# Substitutions in a minibinder against origin recognition complex subunit 1

The target is origin recognition complex subunit 1 from Pentapetalae.

Target sequence: MLVEKIIVGMADIDAAIKEMFQAPHIQVIRSSSRLSKIFLAAMVHELYKTGMGETTFEKLAMTVSSFCSSNGECFPGYDTLLKVGCKLGECRVLLCEAGARHKLQKLQLNYPSDDVAFALKESKDLPWLTKYL

Starting binder: SPLTEEEKKEIERVLKEELKASGIKASEEEIEEMLESLEEIIIKHRGEYPFFDDLYVKKVIRIYLKFQ

Predicted complex (target, then binder):
Amino acid sequence: MLVEKIIVGMADIDAAIKEMFQAPHIQVIRSSSRLSKIFLAAMVHELYKTGMGETTFEKLAMTVSSFCSSNGECFPGYDTLLKVGCKLGECRVLLCEAGARHKLQKLQLNYPSDDVAFALKESKDLPWLTKYL
Amino acid sequence: SPLTEEEKKEIERVLKEELKASGIKASEEEIEEMLESLEEIIIKHRGEYPFFDDLYVKKVIRIYLKFQ
Repeated sequence: MLVEKIIVGMADIDAAIKEMFQAPHIQVIRSSSRLSKIFLAAMVHELYKTGMGETTFEKLAMTVSSFCSSNGECFPGYDTLLKVGCKLGECRVLLCEAGARHKLQKLQLNYPSDDVAFALKESKDLPWLTKYL
Repeated sequence: SPLTEEEKKEIERVLKEELKASGIKASEEEIEEMLESLEEIIIKHRGEYPFFDDLYVKKVIRIYLKFQ
């Protein structure tokens, strides 16, 4: 009885855990470029630090610059980060304030910060990201 | 490989938090049974997620409780 009950419940639980790893937004983030991952880690870091649901592009860029400086990455420049933000918006991972692109543009994540952090933690090409998540 | 005592304590802490948040009342005996199952689940899935952190533990516990 108990063993059979555990086995049946475990099959459903196992399937749900595998589905969690295979969720489309998790896969999109895991397969994203190095700069997209750095961008998203900076987003998570800012949102955790402030406890707010949004940040600005200026604050995000400053955090990316800090991450790059501290970890031997070349800062890609403001224009490149704007392009990364647009790409993440097209993938619907990032939500950008409507209107003109500018440094005070408000940015939000379309998914819980915990999900984004979860997806980023398995990045083997950027092992240093985990210390900010 | 087996879980450390610190890892077991963390699973228990998060389980109790999730039970309270969900309004689920469980005896100490039921909680011990849940902990044994959760330890087995986490060990089984180390190939897919080799880390031990509170985000993962919370997600696993929420899935576990959904099927109880």

Every structure and binding outcome here comes from prediction, and none has been measured.

## The loop and the start of helix 3

The first design is K44E+F51L+L55H. In the starting binder, Lys44 on helix 2 forms a salt bridge with target Asp14, loop residue Phe51 rests on target Glu122, and Leu55 on helix 3 meets target Asp114. The set is predicted to be harmless but no improvement, so the start remains the running best. Glu44 now faces a like charge and Leu51 only grazes the target, while His55 reaches target Tyr48, Ala117, Phe118 and Lys121. Gains and losses may cancel.

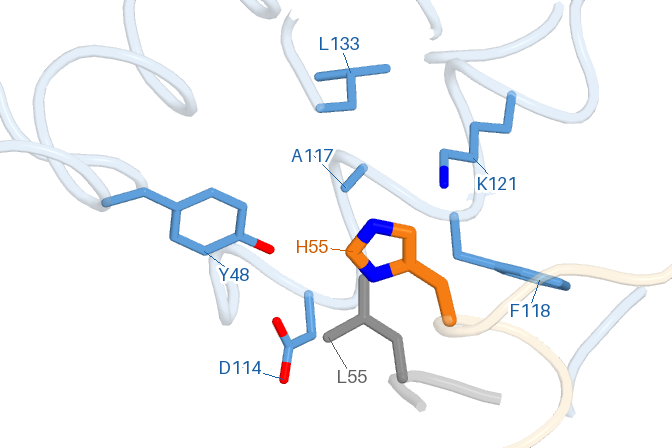
L55H among target Tyr48, Asp114, Ala117, Phe118 and Lys121, with the old side chain gray, the new one orange and the target's residues blue. Only one of the repeated predictions is pictured each time, with dashes for its possible hydrogen bonds; the text counts only contacts that most of the models share.

Y49H+D53Q+Y56V replaces two binder tyrosines that both lie against target Phe21 and Phe118, along with the loop aspartate paired with target Lys121. This design is predicted to bind more weakly. It has no reliable docked position, but smaller side chains would plausibly cover less of the aromatic patch, and glutamine cannot form a salt bridge.

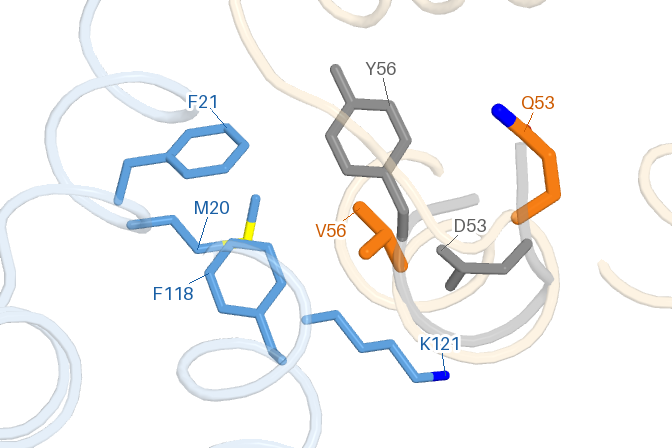
Y56V and D53Q beside target Met20, Phe21, Phe118 and Lys121.

D53Y+I63M changes the same aspartate and binder Ile63, which sits among target Ile13, Ala16, Ile17 and Met20. The pair is expected to hurt badly, and the binder's placement becomes uncertain. The cost could lie in the lost charge pair, in trading a compact branched side chain for a flexible one, or in both.

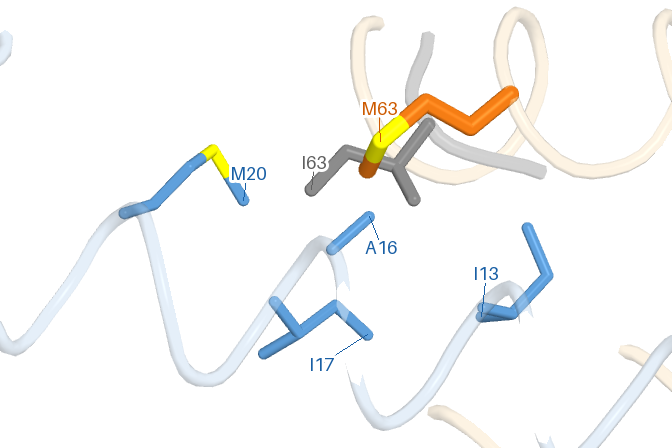
I63M with target Ile13, Ala16, Ile17 and Met20.

## The hydrophobic face of helix 3

Next comes K44R+P50S+K59M+V60I. Binder Lys44 pairs with target Asp14, while Pro50 and Val60 only brush target Glu122 and Ile17, respectively. Binder Lys59 lies across target Met20 and Phe118 and pairs with Asp115. The design is predicted to bind more tightly and becomes the running best, with all four substitutions carried forward.

Arg44 keeps its salt bridge, Ser50 hydrogen-bonds to target Glu122 through both backbone and side chain, and Ile60 reaches target Ile17. Met59 gives up the charge pair but keeps the same neighbors. Better nonpolar packing and an anchored loop are likely reasons, though no single substitution can take the credit.

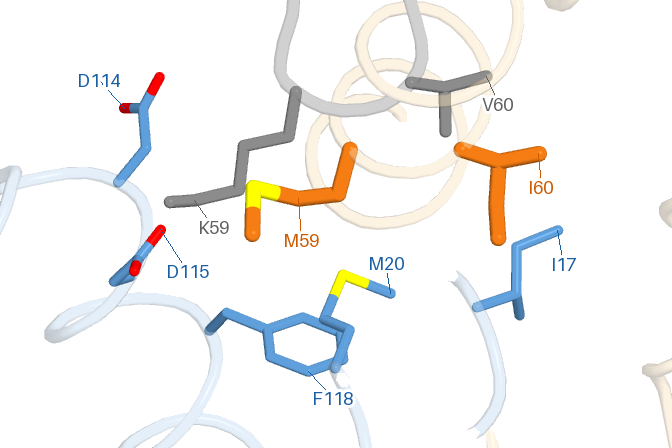
K59M and V60I near target Ile17, Met20, Asp115 and Phe118.

In R44K+Y56F+F67A, the binder residues being replaced touch target Asp14 (Arg44), target Phe21 (Tyr56), and target Asp12, Ile13 and Ala16 (Phe67). The combination is predicted to destabilize the complex. Lys44 still makes the salt bridge, but Phe56 slips off target Phe21 and Ala67 reaches only target Ile13, so reduced aromatic packing is the likely cost.

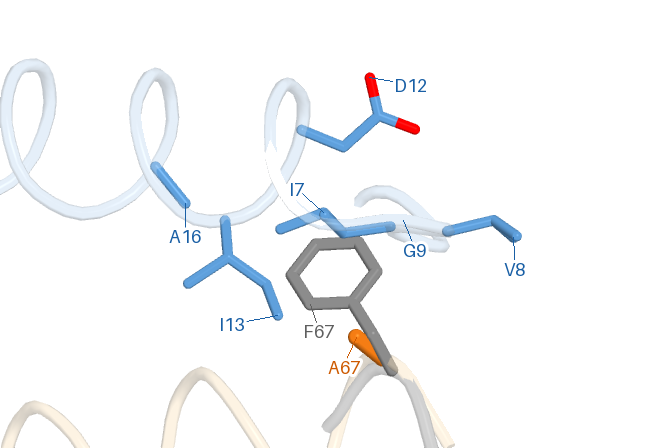
F67A beside target Asp12, Ile13 and Ala16.

I41K+Y49T+M59G alters binder Ile41, on target Met10; binder Tyr49, on target Phe21 and Phe118; and binder Met59, on target Met20, Asp115 and Phe118. Predicted binding is far weaker, with no dependable model of the complex. All three substitutions take away hydrophobic surface, and glycine may also loosen helix 3.

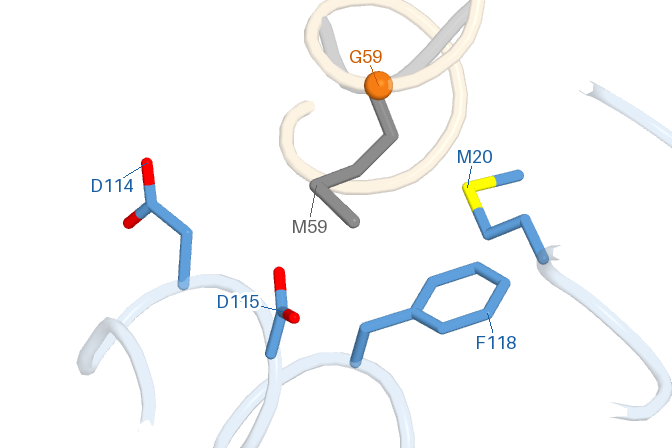
M59G, laid onto the earlier design's pose, with target Met20, Asp114, Asp115 and Phe118.

Y49Q+D54S+I60E+F67M revisits the binder's rings at 49 and 67, and also changes Ile60, which touches target Ile17, and Asp54, which has no steady partner. Together these are predicted to be very harmful. The new contacts cannot be read with confidence, but a carboxylate aimed at an isoleucine and the loss of two rings would both suit this nonpolar surface poorly.

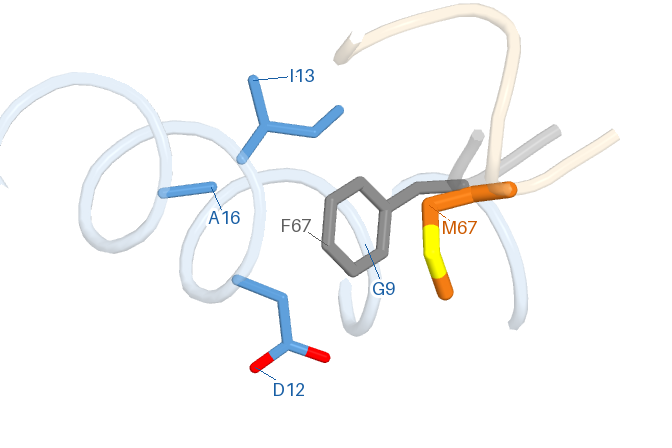
F67M, superposed on the earlier design's pose, with target Gly9, Asp12, Ile13 and Ala16.

R62K+Y64H acts on binder Arg62, paired with target Asp114, and binder Tyr64, which leans on target Ile13. The design is predicted to bind much more weakly. Lys62 preserves the salt bridge, whereas His64 has no lasting target contact. That points toward the loss of tyrosine packing, although the two substitutions are not tested apart.

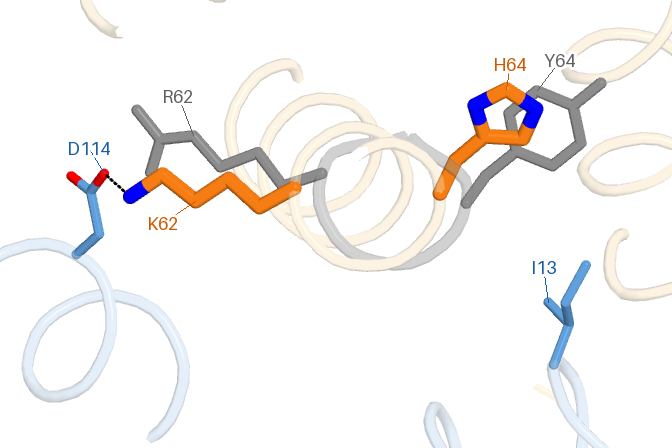
R62K and Y64H with target Ile13 and Asp114.

L55R+M59Y+Y64F changes binder Met59 and Tyr64 again, along with Leu55, which now nestles among target Asp114, Ala117, Phe118 and Lys121. It is predicted to destabilize the complex severely, leaving no trustworthy binding mode. Arginine might be repelled by target Lys121, and tyrosine might crowd the space that methionine fills.

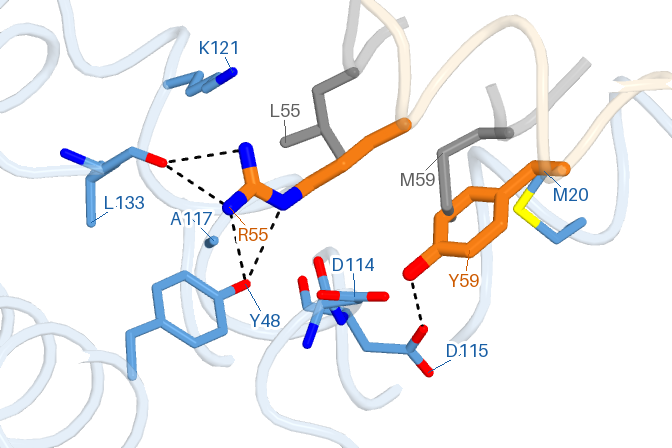
L55R and M59Y amid target Met20, Asp114, Asp115, Ala117 and Lys121.

## Around the target's Phe21 and Phe118

E48Q+M59K neutralizes binder Glu48, which rests on target Phe21, and restores lysine in place of the methionine over target Met20 and Phe118. The pair is expected to hurt. Gln48 keeps its contact and Lys59 regains the salt bridge to target Asp115, but binder Arg62 loses its own to target Asp114. A charge at 59 may simply trade one ion pair for another while suiting its nonpolar neighbors less well.

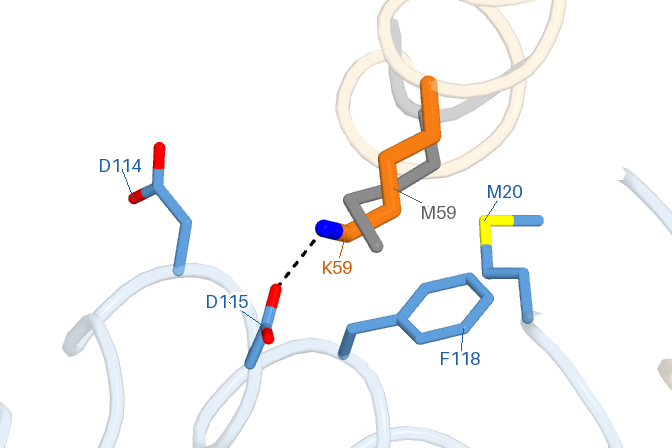
M59K with target Met20, Asp114, Asp115 and Phe118.

K16R+I42F+H45N+E48Y involves two binder positions without steady target contacts, 16 and 42, plus Glu48 and His45. The histidine hydrogen-bonds to target Asp14 and lies against target Ile17 and Lys18. Weaker binding is predicted. Asn45 retains the hydrogen bond, but the binder's new Tyr48 finds no partner and its Tyr56 also leaves target Phe21. Uncovering that ring may be the problem.

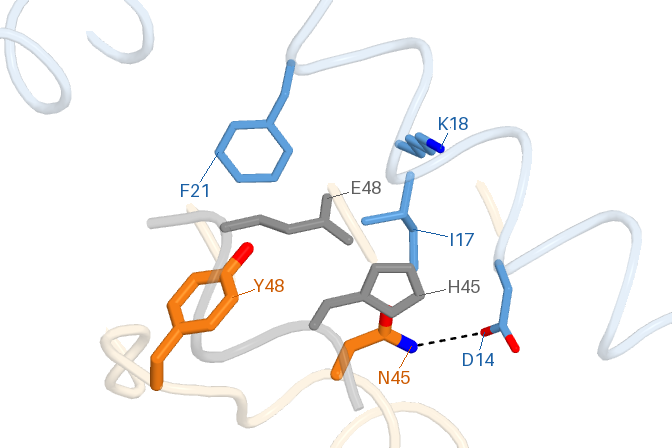
H45N and E48Y near target Asp14, Ile17, Lys18 and Phe21.

Y49W+F51I+D53E+M59F changes binder Met59 and three loop residues: Tyr49 on the two target phenylalanines, Phe51 on target Lys121 and Glu122, and Asp53 paired with that lysine. The set is predicted to be harmful. Glu53 holds the salt bridge and Phe59 keeps methionine's neighbors, but Trp49 exchanges target Phe118 for Glu122 and Ile51 loses touch. The loop probably fits less well.

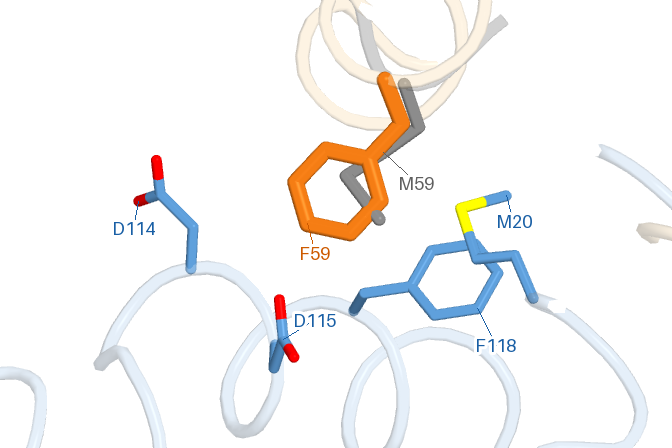
M59F against target Met20, Asp114, Asp115 and Phe118.

Y49K+F51Y+L55Q+R62A takes the same two loop rings, together with binder Leu55 and Arg62, both in contact with target Asp114. This design is predicted to bind more weakly. Gln55 gains hydrogen bonds to target Tyr48, Lys121 and the backbone of Leu133, but Lys49 leaves the aromatic patch and Ala62 makes no salt bridge. The new hydrogen bonds apparently do not repay those losses.

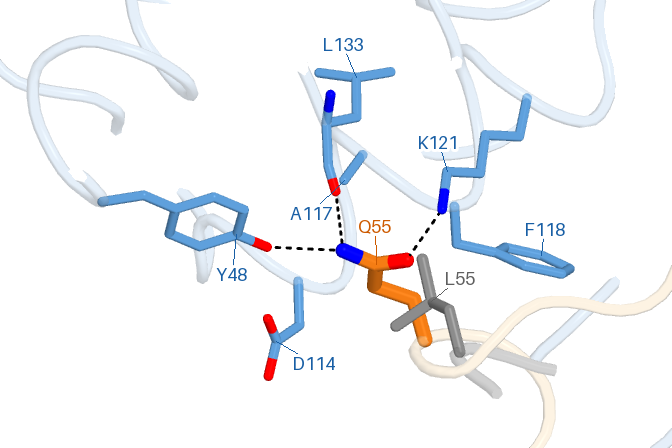
L55Q among target Tyr48, Asp114, Ala117, Lys121 and Leu133.

## The end of helix 2

K9E+E48R+I61V reverses the charge of binder Glu48, on target Phe21, and changes binder Lys9 and Ile61, neither of which steadily touches the target. It is predicted to stabilize the complex, and all three substitutions enter the running best. Arg48 lies along target Lys18 and Phe21, while binder Phe51 and Ile63 pick up target Phe118 and Ile13, respectively. The added packing may outweigh the like charge of target Lys18, though the other two substitutions could contribute indirectly.

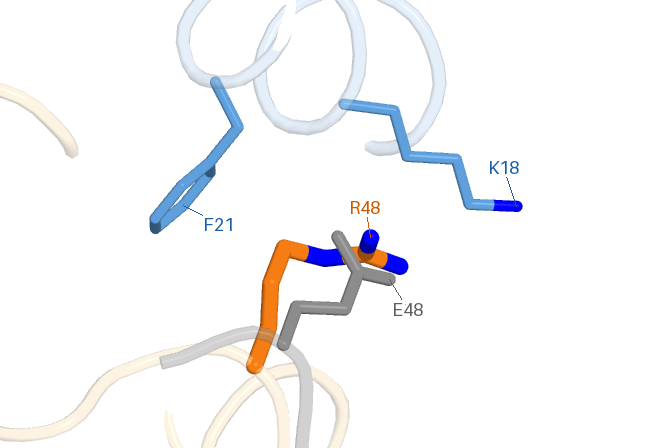
E48R beside target Lys18 and Phe21.

R48K+Q68M swaps that arginine and the binder's terminal Gln68, which just grazes target Ile13. These substitutions are expected to hurt. Lys48 loses target Phe21 and scarcely reaches target Lys18, and Met68 only brushes target Lys5. This suggests that position 48 benefits from arginine's length and flat guanidinium group more than from positive charge alone.

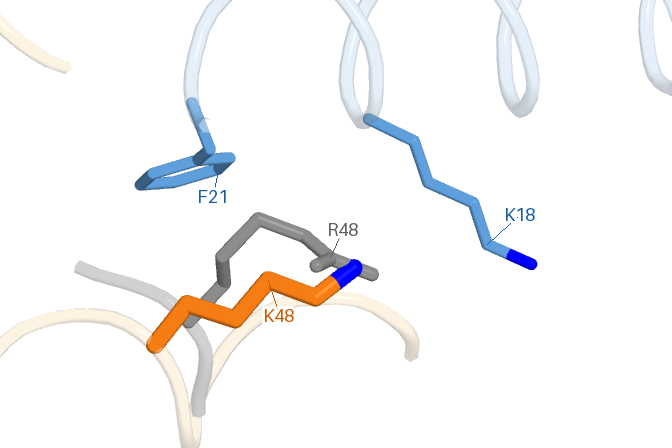
R48K with target Lys18 and Phe21.

E10I+H45N replaces binder Glu10, on helix 1 and without a target partner, and His45, which contacts target Asp14 and Ile17. The pair is predicted to be helpful and is kept in the running best. Asn45 maintains the hydrogen bond, binder Glu40 gains target Met10, and the charge of binder Arg48 no longer sits close to target Lys18. Ile10 makes no steady contact. The contacts do not clearly explain the gain, and H45N also appears in an earlier design predicted to be weaker, so it cannot be credited alone.

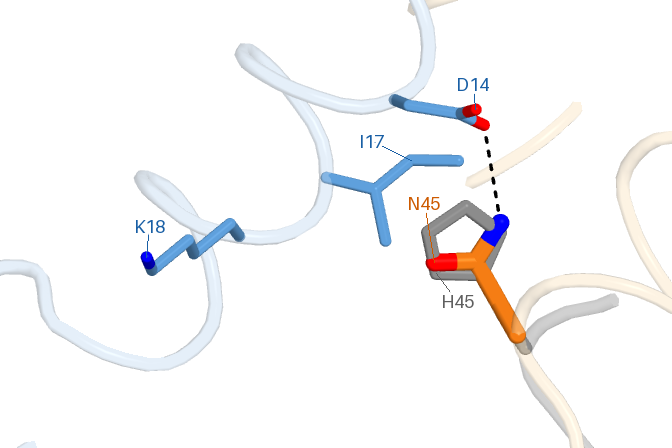
H45N near target Asp14, Ile17 and Lys18.

## Helix 3 over the target's Met20

I11V+Y56L+M59R+V61I combines two noncontacting binder positions, 11 and 61, with Tyr56 on target Phe21 and Met59 on target Met20, Asp115 and Phe118. Much weaker binding is predicted. Leu56 only skims the hydrophobic patch, and Arg59 pairs with target Asp115 while binder Arg62 loses target Asp114. That exchange repeats the one seen with M59K, and the missing ring probably adds to the cost.

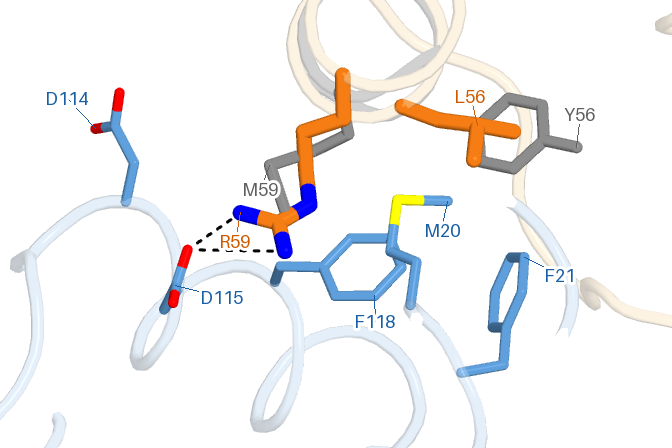
M59R and Y56L with target Met20, Phe21, Asp114, Asp115 and Phe118.

D53Q+M59I changes the same methionine and the binder aspartate that pairs with target Lys121. It is predicted to destabilize the complex greatly. Gln53 hardly meets the lysine, and Ile59 touches target Phe21 and Phe118 but no longer Met20 or Asp115. Either the lost salt bridge or isoleucine's shorter reach could be responsible.

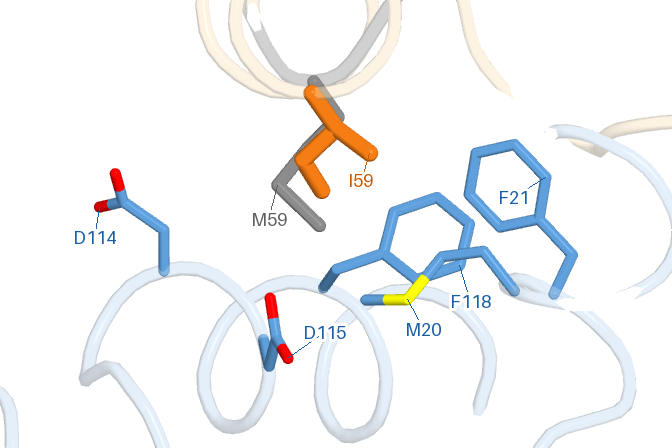
M59I among target Met20, Phe21, Asp115 and Phe118.

## The whole interface

The best design overall is the one produced by E10I+H45N. It differs from the start by K9E+E10I+K44R+H45N+E48R+P50S+K59M+V60I+I61V and is predicted to bind far more tightly, with a confidently modelled interface.

Final binder: SPLTEEEKEIIERVLKEELKASGIKASEEEIEEMLESLEEIIIRNRGRYSFFDDLYVKMIVRIYLKFQ

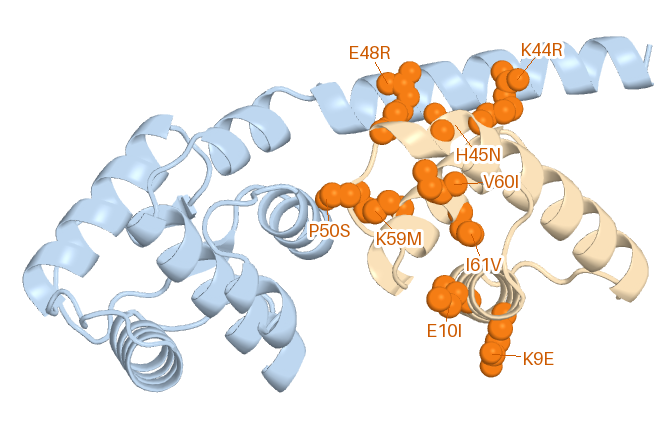
The final complex, with the target pale blue, the binder pale orange and the side chains that differ from the start as orange spheres.

Because every design changes several residues, preferences at single positions are inferences. The predictions favor a binder that covers the target's hydrophobic strip of Met10, Ile13, Ala16, Ile17, Met20, Phe21 and Phe118. On the binder, that means aliphatic side chains at 41, 60 and 63, tyrosines at 49, 56 and 64, phenylalanines at 51 and 67, and a long, flexible, neutral methionine at 59. Leucine suits 55, where histidine may also be tolerated, and arginine at 48 serves as a packing residue.

Around that strip, the predictions favor matched polar partners: binder Arg44 and a hydrogen-bonding residue at 45 for target Asp14, binder Ser50 for target Glu122, binder Asp53 for target Lys121, and binder Lys58 and Arg62 for target Asp114. They disfavor shrinking the binder's aromatic side chains over the strip, removing the negative charge at 53, or putting charges at 41, 59 or 60. A new salt bridge or hydrogen bond is not expected to help when the design gives up established contacts along the way.